Q: Which surface of this Streptomyces acyl carrier protein does the antibody Fv cover?

Target: MAVFDPSALLALPHDVSVLRALDVGVRAQILESRLCRTLGRALGVPPAHRIPADRPLRVLGVDSLLALHLKQQLERALRVRTVAHDQLREATLAQLAALLAEEVARPQEAAAAGVAGR

Starting Fv: VH: QVQLVQSGAEVKKPGSSVKVSCKASGGTFTIFAVSWVRQAPGQGLEWMGGIIRKSGTANYAQKFQGRVTITADESTSTAYMELSSLRSEDTAVYYCARLMVFEDPDTGDSDVVAQIWGQGTTVTVSS VL: QSALTQPASVSASPGQSITISCTGTSSNIGRYDFVSWYQQHPGKAPKLLIFDNRIRQSGVSHRFSGSKSGNTASLTISGLQAEDEADYYCASSAGGIRQVFGTGTKVTVL

In silico complex, binder last:
């Protein structure tokens, strides 16, 4: 399985401010599109096939270890906090993209509150 | 909102140079990646070159290599394009555009989009 | 290499749908994920409509949609309106931060 690298989600590697300048809906669509492509590569899905964004990650084959790696890499790359990796497995890519789109725009201390304290 | 504001129109003689500025405004915005695109009268869009932040390498279309210099000043959020040895064929509207850049870690390639465009700067080269 | 190929013009009556093709090669459209589409009214700067093949920029009508298959991308305008009369350009990445633009399509609303 290929190593997941979330740096491809950013407009530029060094500054998430480009994503913050976008409308939150557009930001979510970009993040969803890049997550689907990146996860598809990590799971060995051929490029002609798109990972469905409306299925829980656990149904797509994301186990606890991959979920933990995904969480850590996303948090580092986007400078955000997300839900626990167990909860991440129950989310769809669309839900994760929407969450990340909101969290990218939050001040650092407010980001944890937006995750509903999980 | 982020806007790109370009310097005003210029009338130049053949053989001279022109330097067009492109300033980003919007408070929290900094310039990461900018491209320059020109459009001659009645013609399509022509990519000239671009730059990723001040410390990055500028890239130029082969047609303009040796005549164009693209720079950026992060402290003023301003990009510049200088075109030398002007000819009448260089009469065009020159646009700057802020890029979204998505790097592919597996191949090293990038996907790019011209997200925000400046208003354009008309450069007229005439005797 | 050369610009991406678009039809020079397309016309239709108000309310109809049109599709603009954008054909490249395996070294640009066929290689990169992003095809983007720009609208340009006379005397105005280009405006981003669609990127990543189908994602609409903020404020763009849902009447605009995009798709890509192989070396060809398509822009569809449904419910054609007078204000849609403009020039339309596709673009693809071409290595690094390089882009290649399409030849442009003039849309006329009859």
């Amino acid at each position: 399985m290929a190593v997941f690298d979330p740096s491809a989600l950013l407009a530029l590697p060094h500054d998430v401010s480009v994503l913050r300048a976008l409308d939150v809906g557009v930001r979510a669509q970009i993040l969803e599109s890049r997550l689907c492509r990146t996860l598809g590569r990590a799971l060995g899905v051929p490029p002609a096939h798109r990972i469905p964004a409306d299925r829980p990650l656990r149904v797509l084959g994301v186990d606890s270890l991959l979920a933990l790696h995904l969480k850590q890499q996303l948090e580092r790359a986007l400078r955000v906090r997300t839900v626990a990796h167990d909860q991440l497995r129950e989310a769809t890519l669309a839900q994760l993209a929407a969450l990340l789109a909101e969290e990218v725009a939050r001040p650092q201390e407010a980001a944890a509150a937006g995750v509903a304290g999980r | 909102q982020v806007q790109l504001v370009q310097s005003g129109a210029e009338v130049k003689k053949p053989g001279s140079s022109v330097k067009v500025s492109c300033k980003a405004s919007g408070g929290t915005f900094t310039i990461f990646a900018v491209s320059w695109v020109r459009q001659a009268p009645g013609q399509g869009l022509e990519w000239m070159g671009g730059i990723i932040r001040k410390s990055g390498t500028a890239n130029y279309a082969q047609k303009f290599q040796g005549r164009v210099t693209i720079t950026a000043d992060e402290s003023t959020s301003t990009a510049y394009m200088e075109l030398s040895s002007l000819r009448s064929e260089d009469t065009a509207v020159y646009y700057c555009a802020r890029l979204m850049v998505f790097e592919d870690p597996d191949t090293g390639d990038s996907d790019v989009v011209a997200q925000i465009w400046g208003q354009g700067t008309t450069v007229t080269v005439s005797s | 290499q050369s610009a991406l190929t678009q039809p020079a013009s397309v016309s239709a009556s108000p309310g109809q749908s049109i599709t603009i093709s954008c054909t490249g090669t395996s070294s640009n459209i066929g290689r990169y994920d992003f095809v983007s589409w720009y609208q340009q009214h006379p005397g105005k700067a280009p405006k981003l409509l669609i990127f990543d093949n189908r994602i609409r920029q903020s404020g763009v009508s849902h009447r605009f949609s995009g798709s890509k298959s192989g070396n060809t991308a398509s822009l569809t305008i449904s419910g054609l309106q007078a204000e849609d009369e403009a020039d339309y350009y596709c673009a693809s990445s071409a290595g690094g931060i390089r882009q290649v633009f399409g030849t442009g399509t003039k849309v006329t609303v009859l």

A: It covers a hydrophobic patch around target V18, V26 and I30, bordered by D15 and the positively charged R34, R37 and R41. Numbering runs sequentially along each chain. Every structure and outcome here is a computed prediction, untested by experiment.

Q: Light F51, in the framework, rests on target V26 and I30. Give me a call on F51→W: keep, cut, or indifferent?

A: Cut; predicted binding worsens. No reliable pose emerges, so the new contacts are unknown. The larger indole may not fit this patch.

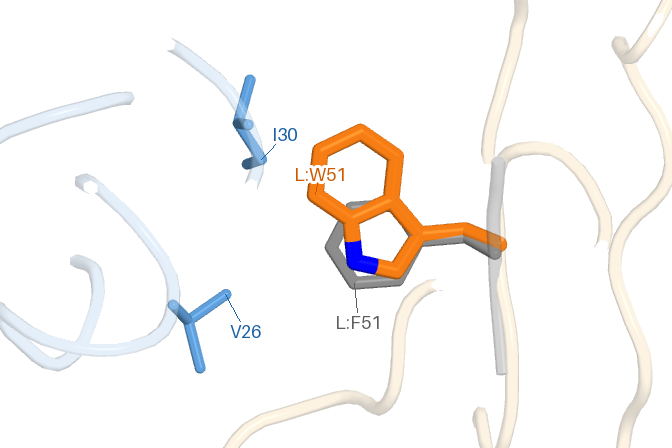
Light F51→W overlaid on the earlier pose near target V26 and I30, with the old side chain gray, the new orange and the target blue. Throughout, dashed lines are the polar contacts of just the one model drawn; the text counts only contacts that most of the models share.

Q: Heavy Q115, in CDR-H3, grazes target V18 and L22. Would Q115→M strengthen the modelled grip?

A: Yes, it is predicted to, and it carries forward. M115 settles against target L22 and heavy M100 gains target L19, though heavy D104 loses its salt bridge to target R37. Methionine probably suits these hydrophobic neighbours better than a polar amide.

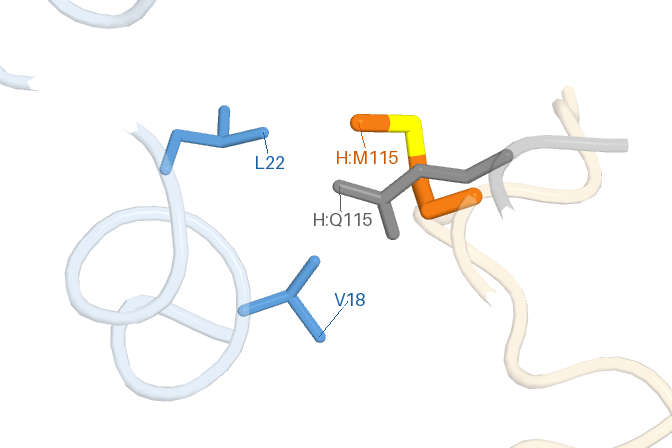
Heavy Q115→M beside target V18 and L22.

Q: Light D52, in CDR-L2, hydrogen-bonds to target S33 and pairs with R34. Would D52→G outcompete the best design so far?

A: No, it is predicted to lose. The pose changes, leaving G52 only brushing target L99 and E102. The aspartate's polar contacts likely help position the antibody.

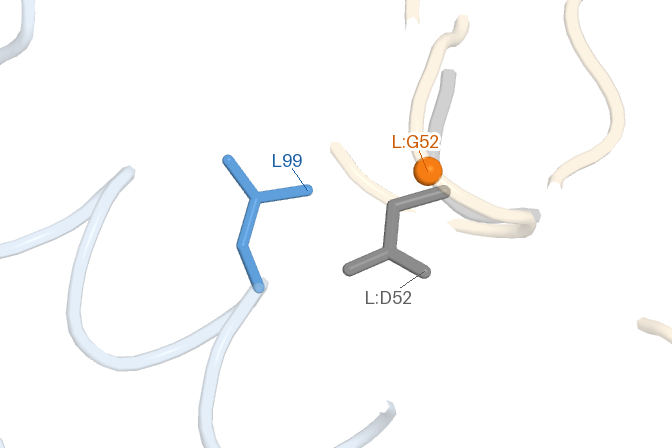
Light D52→G near target L99, with the old binder overlaid on the new pose.

Q: In CDR-H3, heavy F102 lies against target L12, P13, I30 and R34, while heavy D104 and D106 have no stable contacts. With F102→R, D104→Y and D106→T, do we lose predicted affinity?

A: Yes, it falls sharply, and the pose becomes uncertain. A positive charge among hydrophobic residues and beside target R34 could be responsible, but this step cannot separate the mutations.

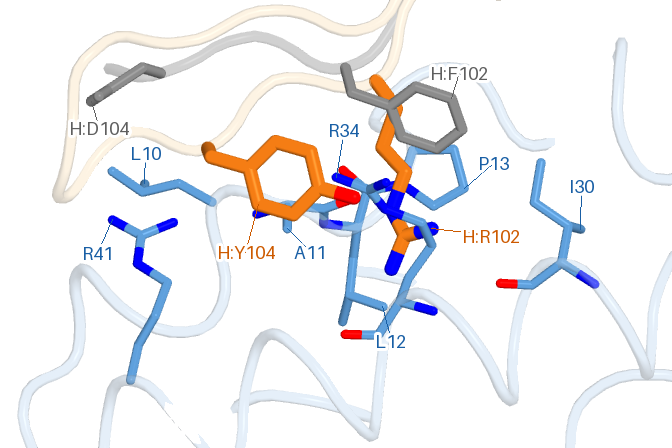
Heavy F102→R and D104→Y overlaid on the earlier pose near target L12, I30, R34 and R41.

Q: Heavy M100 contacts target V18, L19 and L22, heavy F102 sits as before, and light Q57 skims target L22 and V26. What is your call on heavy M100→V and F102→M with light Q57→I?

A: Cut; predicted binding is much worse, with no dependable pose. Shortening M100 and removing the F102 ring may both cost packing, though neither is tested alone here.

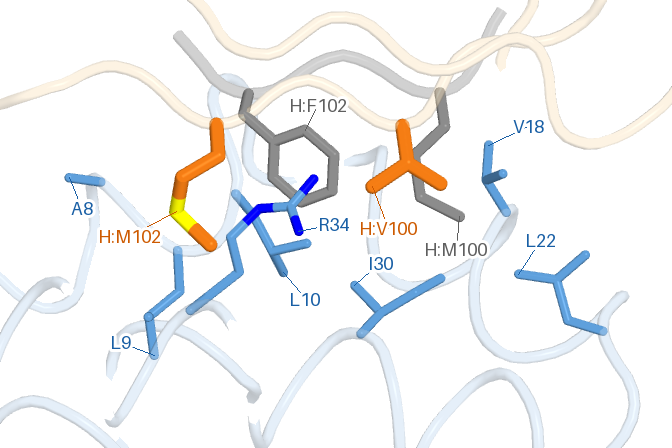
Heavy F102→M and M100→V near target V18, L22, I30 and R34.

Q: Heavy V101 grazes target P13 and H14; heavy R53 and A114 make no lasting contact. Would R53→S, V101→I and A114→M tighten the modelled grip?

A: No, predicted binding stays roughly where it is, and none is kept. I101 only brushes target L12, and S53 and M114 remain unengaged. Heavy F32 gains target H14 while light F51 loses target V26, perhaps an even trade.

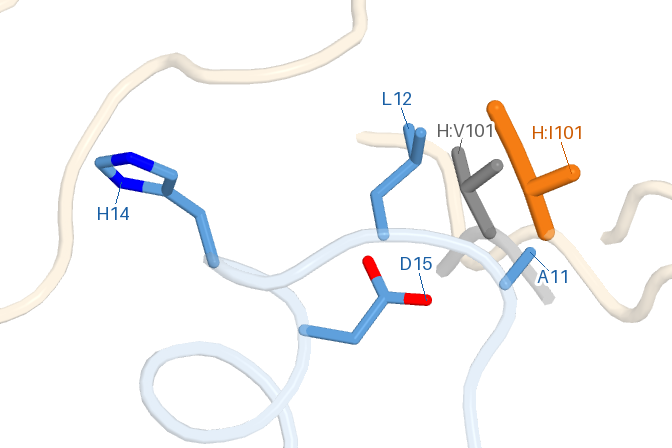
Heavy V101→I near target A11, L12, H14 and D15.

Q: Heavy D106 has no consistent partner. Would D106→Y outcompete the best design so far?

A: Yes, by a wide predicted margin, so it carries forward. Y106 meets target A8, while heavy M100 loses target L19 and light D33 loses its salt bridge to target R37. A ring may offer more useful surface than an unpaired charge, but these contacts hardly explain so large a gain.

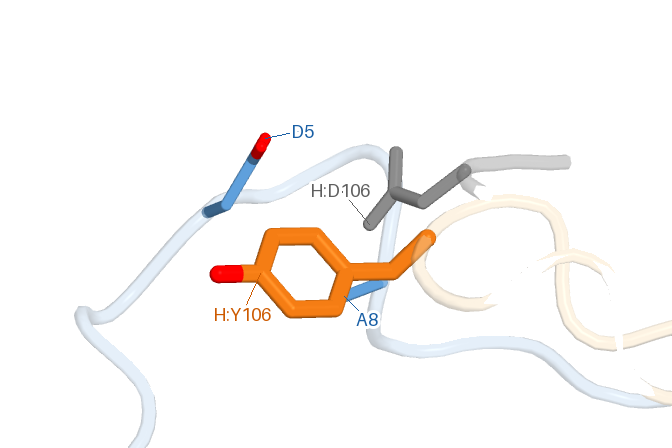
Heavy D106→Y near target D5 and A8, with the old binder overlaid on the new pose.

Q: Light D33, in CDR-L1, now only skims target R37. Does D33→N cost predicted affinity?

A: Yes, it falls, so D33 stays. N33 finds no stable partner, although light F34 gains target R37. Asparagine has a similar shape but no charge, suggesting that attraction to the target's arginines matters even without close contact.

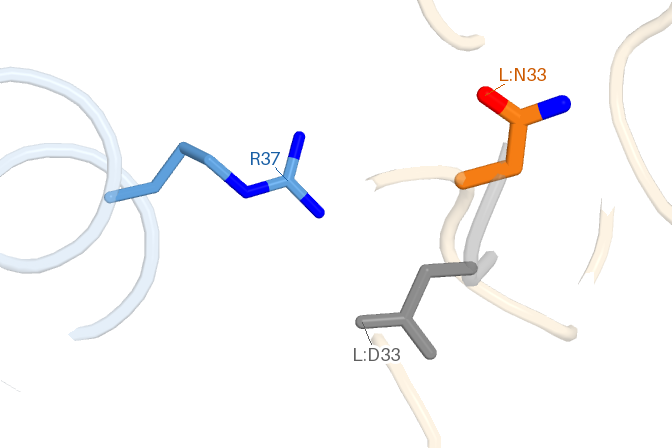
Light D33→N beside target R37.

Q: Heavy F32, in CDR-H1, contacts target D15, heavy D104 now pairs with target R41, and light S93 is unengaged. Keep, cut, or indifferent on heavy F32→L and D104→S with light S93→G?

A: Keep all three; predicted binding improves. L32 retains target D15, S104 brushes target R34, and G93 remains unengaged. Heavy P105 gains target R37, and heavy E103 makes a backbone hydrogen bond with target R34 despite approaching the like-charged D5. CDR-H3 may be seating better, but no single mutation can take the credit.

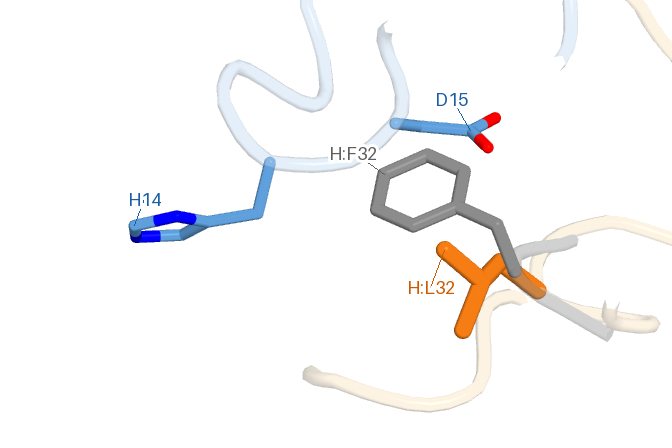
Heavy F32→L near target H14 and D15.

Q: Heavy L32 and S104 sit as just described. Heavy Y106 now lies against target R41 and P47 and hydrogen-bonds to the backbone of R41 and V45. Would L32→F, S104→D and Y106→D strengthen the modelled grip?

A: No, it weakens greatly. F32 has no stable contact, D104 grazes target A11, and D106 forms a salt bridge with target R41. Heavy V101 also loses its backbone hydrogen bond to target A11. The new bridge probably cannot replace the tyrosine's contacts, consistent with the earlier gain from D106→Y alone, though the other reversals may contribute.

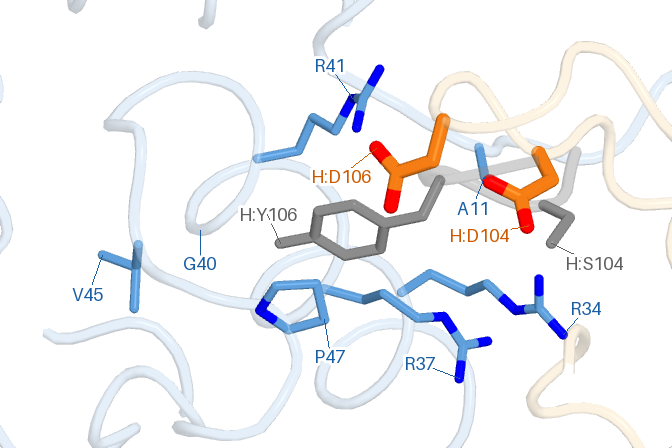
Heavy Y106→D and S104→D near target A11, R41, V45 and P47.

Q: Heavy F102 now nestles against target L10, I30 and R34. Would F102→I beat the best design so far?

A: No, it is predicted to lose badly. I102 keeps target I30 and R34 but trades L10 for A11, L12 and P13. Heavy I52 loses target L12, and heavy E103 loses its hydrogen bond to target R34. Hydrophobicity alone seems insufficient; the flat ring may hold the loop in place.

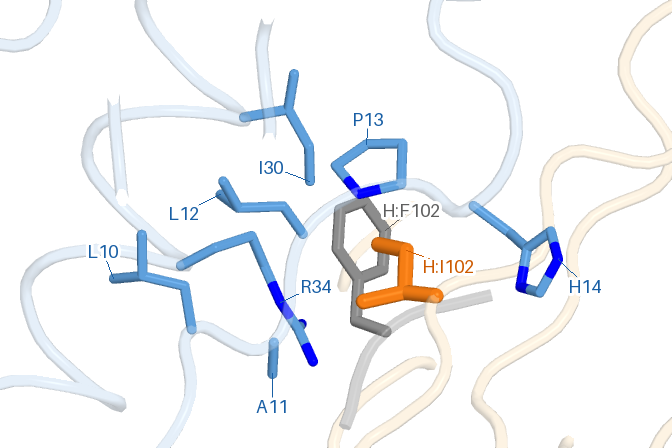
Heavy F102→I among target L10, L12, I30 and R34.

Q: Heavy F102 is unchanged and heavy S110 is unengaged. Light D33 now makes a backbone hydrogen bond with target R37 and a salt bridge with R50. With heavy F102→E and S110→V plus light D33→V, do we lose predicted affinity?

A: Yes, heavily, and no pose is trustworthy. Losing the ring and the light-chain charge could both hurt, as the single mutations at those positions suggest.

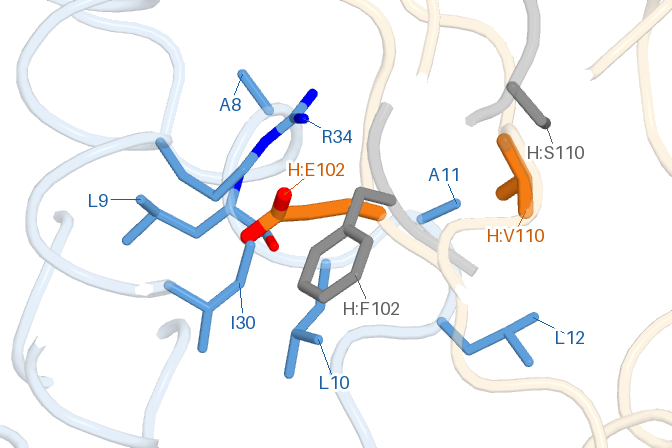
Heavy F102→E and S110→V overlaid on the earlier pose near target L10, I30 and R34.

Q: Heavy P105 rests on target R37 and R41, with a backbone hydrogen bond to R41. Your call on P105→L?

A: Cut; predicted binding worsens. L105 keeps those contacts, but neighbouring heavy Y106 loses its packing on target R41 and both hydrogen bonds. Proline's rigidity probably helps aim the tyrosine.

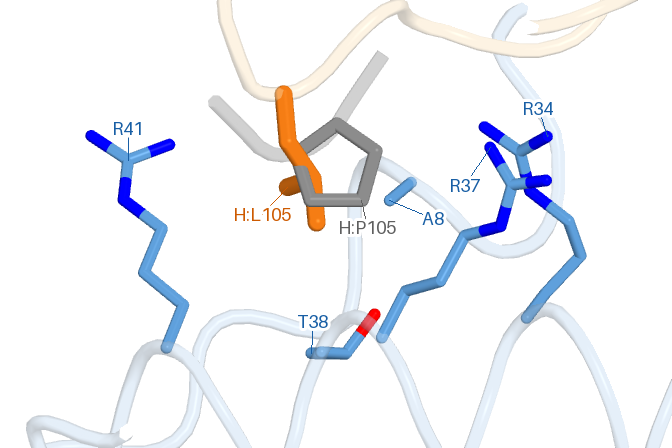
Heavy P105→L beside target R37 and R41.

Q: Heavy L32 contacts target D15. Would L32→P firm up the modelled grip?

A: No, predicted binding is about level, and L32 stays. P32 brushes target L12 and P13. Heavy R98 loses its salt bridge to target D15, while heavy V101 shifts its backbone hydrogen bond from target A11 to L12. The rearranged contacts may offset the losses.

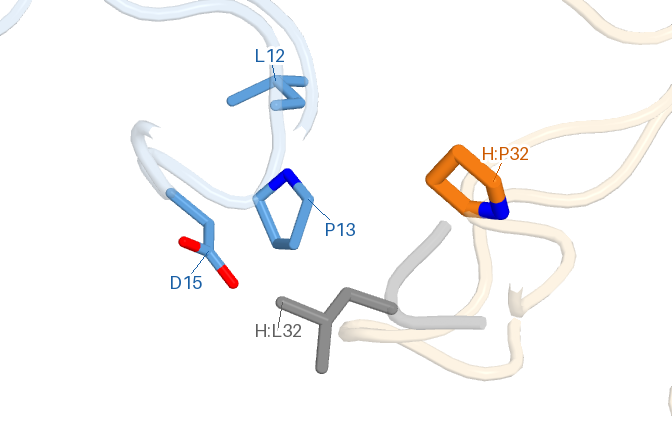
Heavy L32→P near target L12, P13 and D15.

Q: Heavy F29 contacts target S17 and V18, heavy F102 holds target L10, I30 and R34, and heavy M115 covers target V18, A21 and L22. Would F29→W, F102→I and M115→Q outcompete the best design so far?

A: No, the variant is predicted to fall far behind, with no settled pose. F102→I is harmful alone and M115→Q undoes an earlier gain, so the effect of F29→W remains unknown.

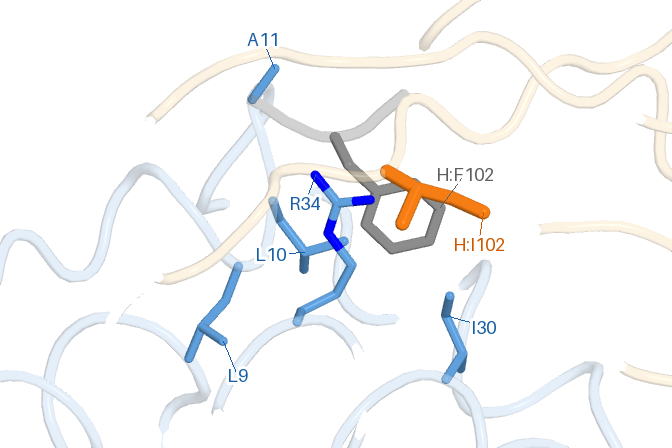
Heavy F102→I overlaid on the earlier pose near target L10, I30 and R34.

Q: Which design comes out best overall?

A: The one carrying heavy F32→L, D104→S, D106→Y and Q115→M with light S93→G. Its predicted binding is far better than the start's, and its interface is modelled with confidence.

Final Fv: VH: QVQLVQSGAEVKKPGSSVKVSCKASGGTFTILAVSWVRQAPGQGLEWMGGIIRKSGTANYAQKFQGRVTITADESTSTAYMELSSLRSEDTAVYYCARLMVFESPYTGDSDVVAMIWGQGTTVTVSS VL: QSALTQPASVSASPGQSITISCTGTSSNIGRYDFVSWYQQHPGKAPKLLIFDNRIRQSGVSHRFSGSKSGNTASLTISGLQAEDEADYYCASGAGGIRQVFGTGTKVTVL

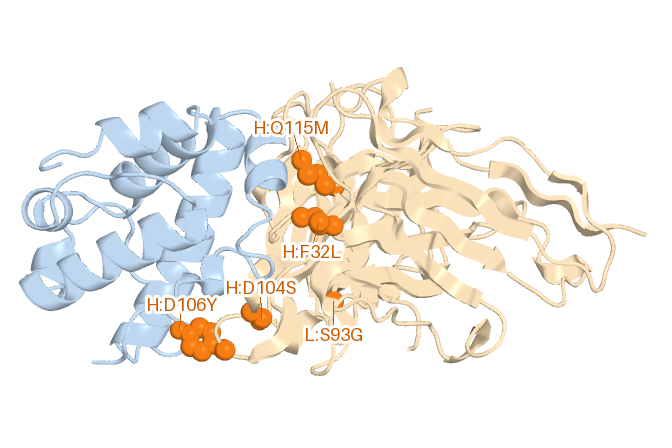
The final complex, with the target pale blue, the binder pale orange and the side chains that differ from the start as orange spheres.

Q: What does this target want from a binder?

A: The predictions favor hydrophobic side chains of the right shape: phenylalanine at heavy 102 against target L10, I30 and R34, phenylalanine at light 51 over target V26 and I30, and methionine at heavy 115 by target V18 and L22. Heavy F29 and M100 cover that patch too, though neither is tested alone.

Near target R41, they favor tyrosine at heavy 106, offering a ring and hydrogen bonds, with proline before it. Aspartates suit light 33 and 52, which in the final model pair with target R50 and R37 respectively. Heavy 32 tolerates leucine or proline.

They argue against replacing heavy F102, enlarging light F51 to tryptophan, removing either of those aspartates, or assuming that every target arginine needs an acidic partner: at heavy 106, tyrosine is predicted to bind much better than aspartate.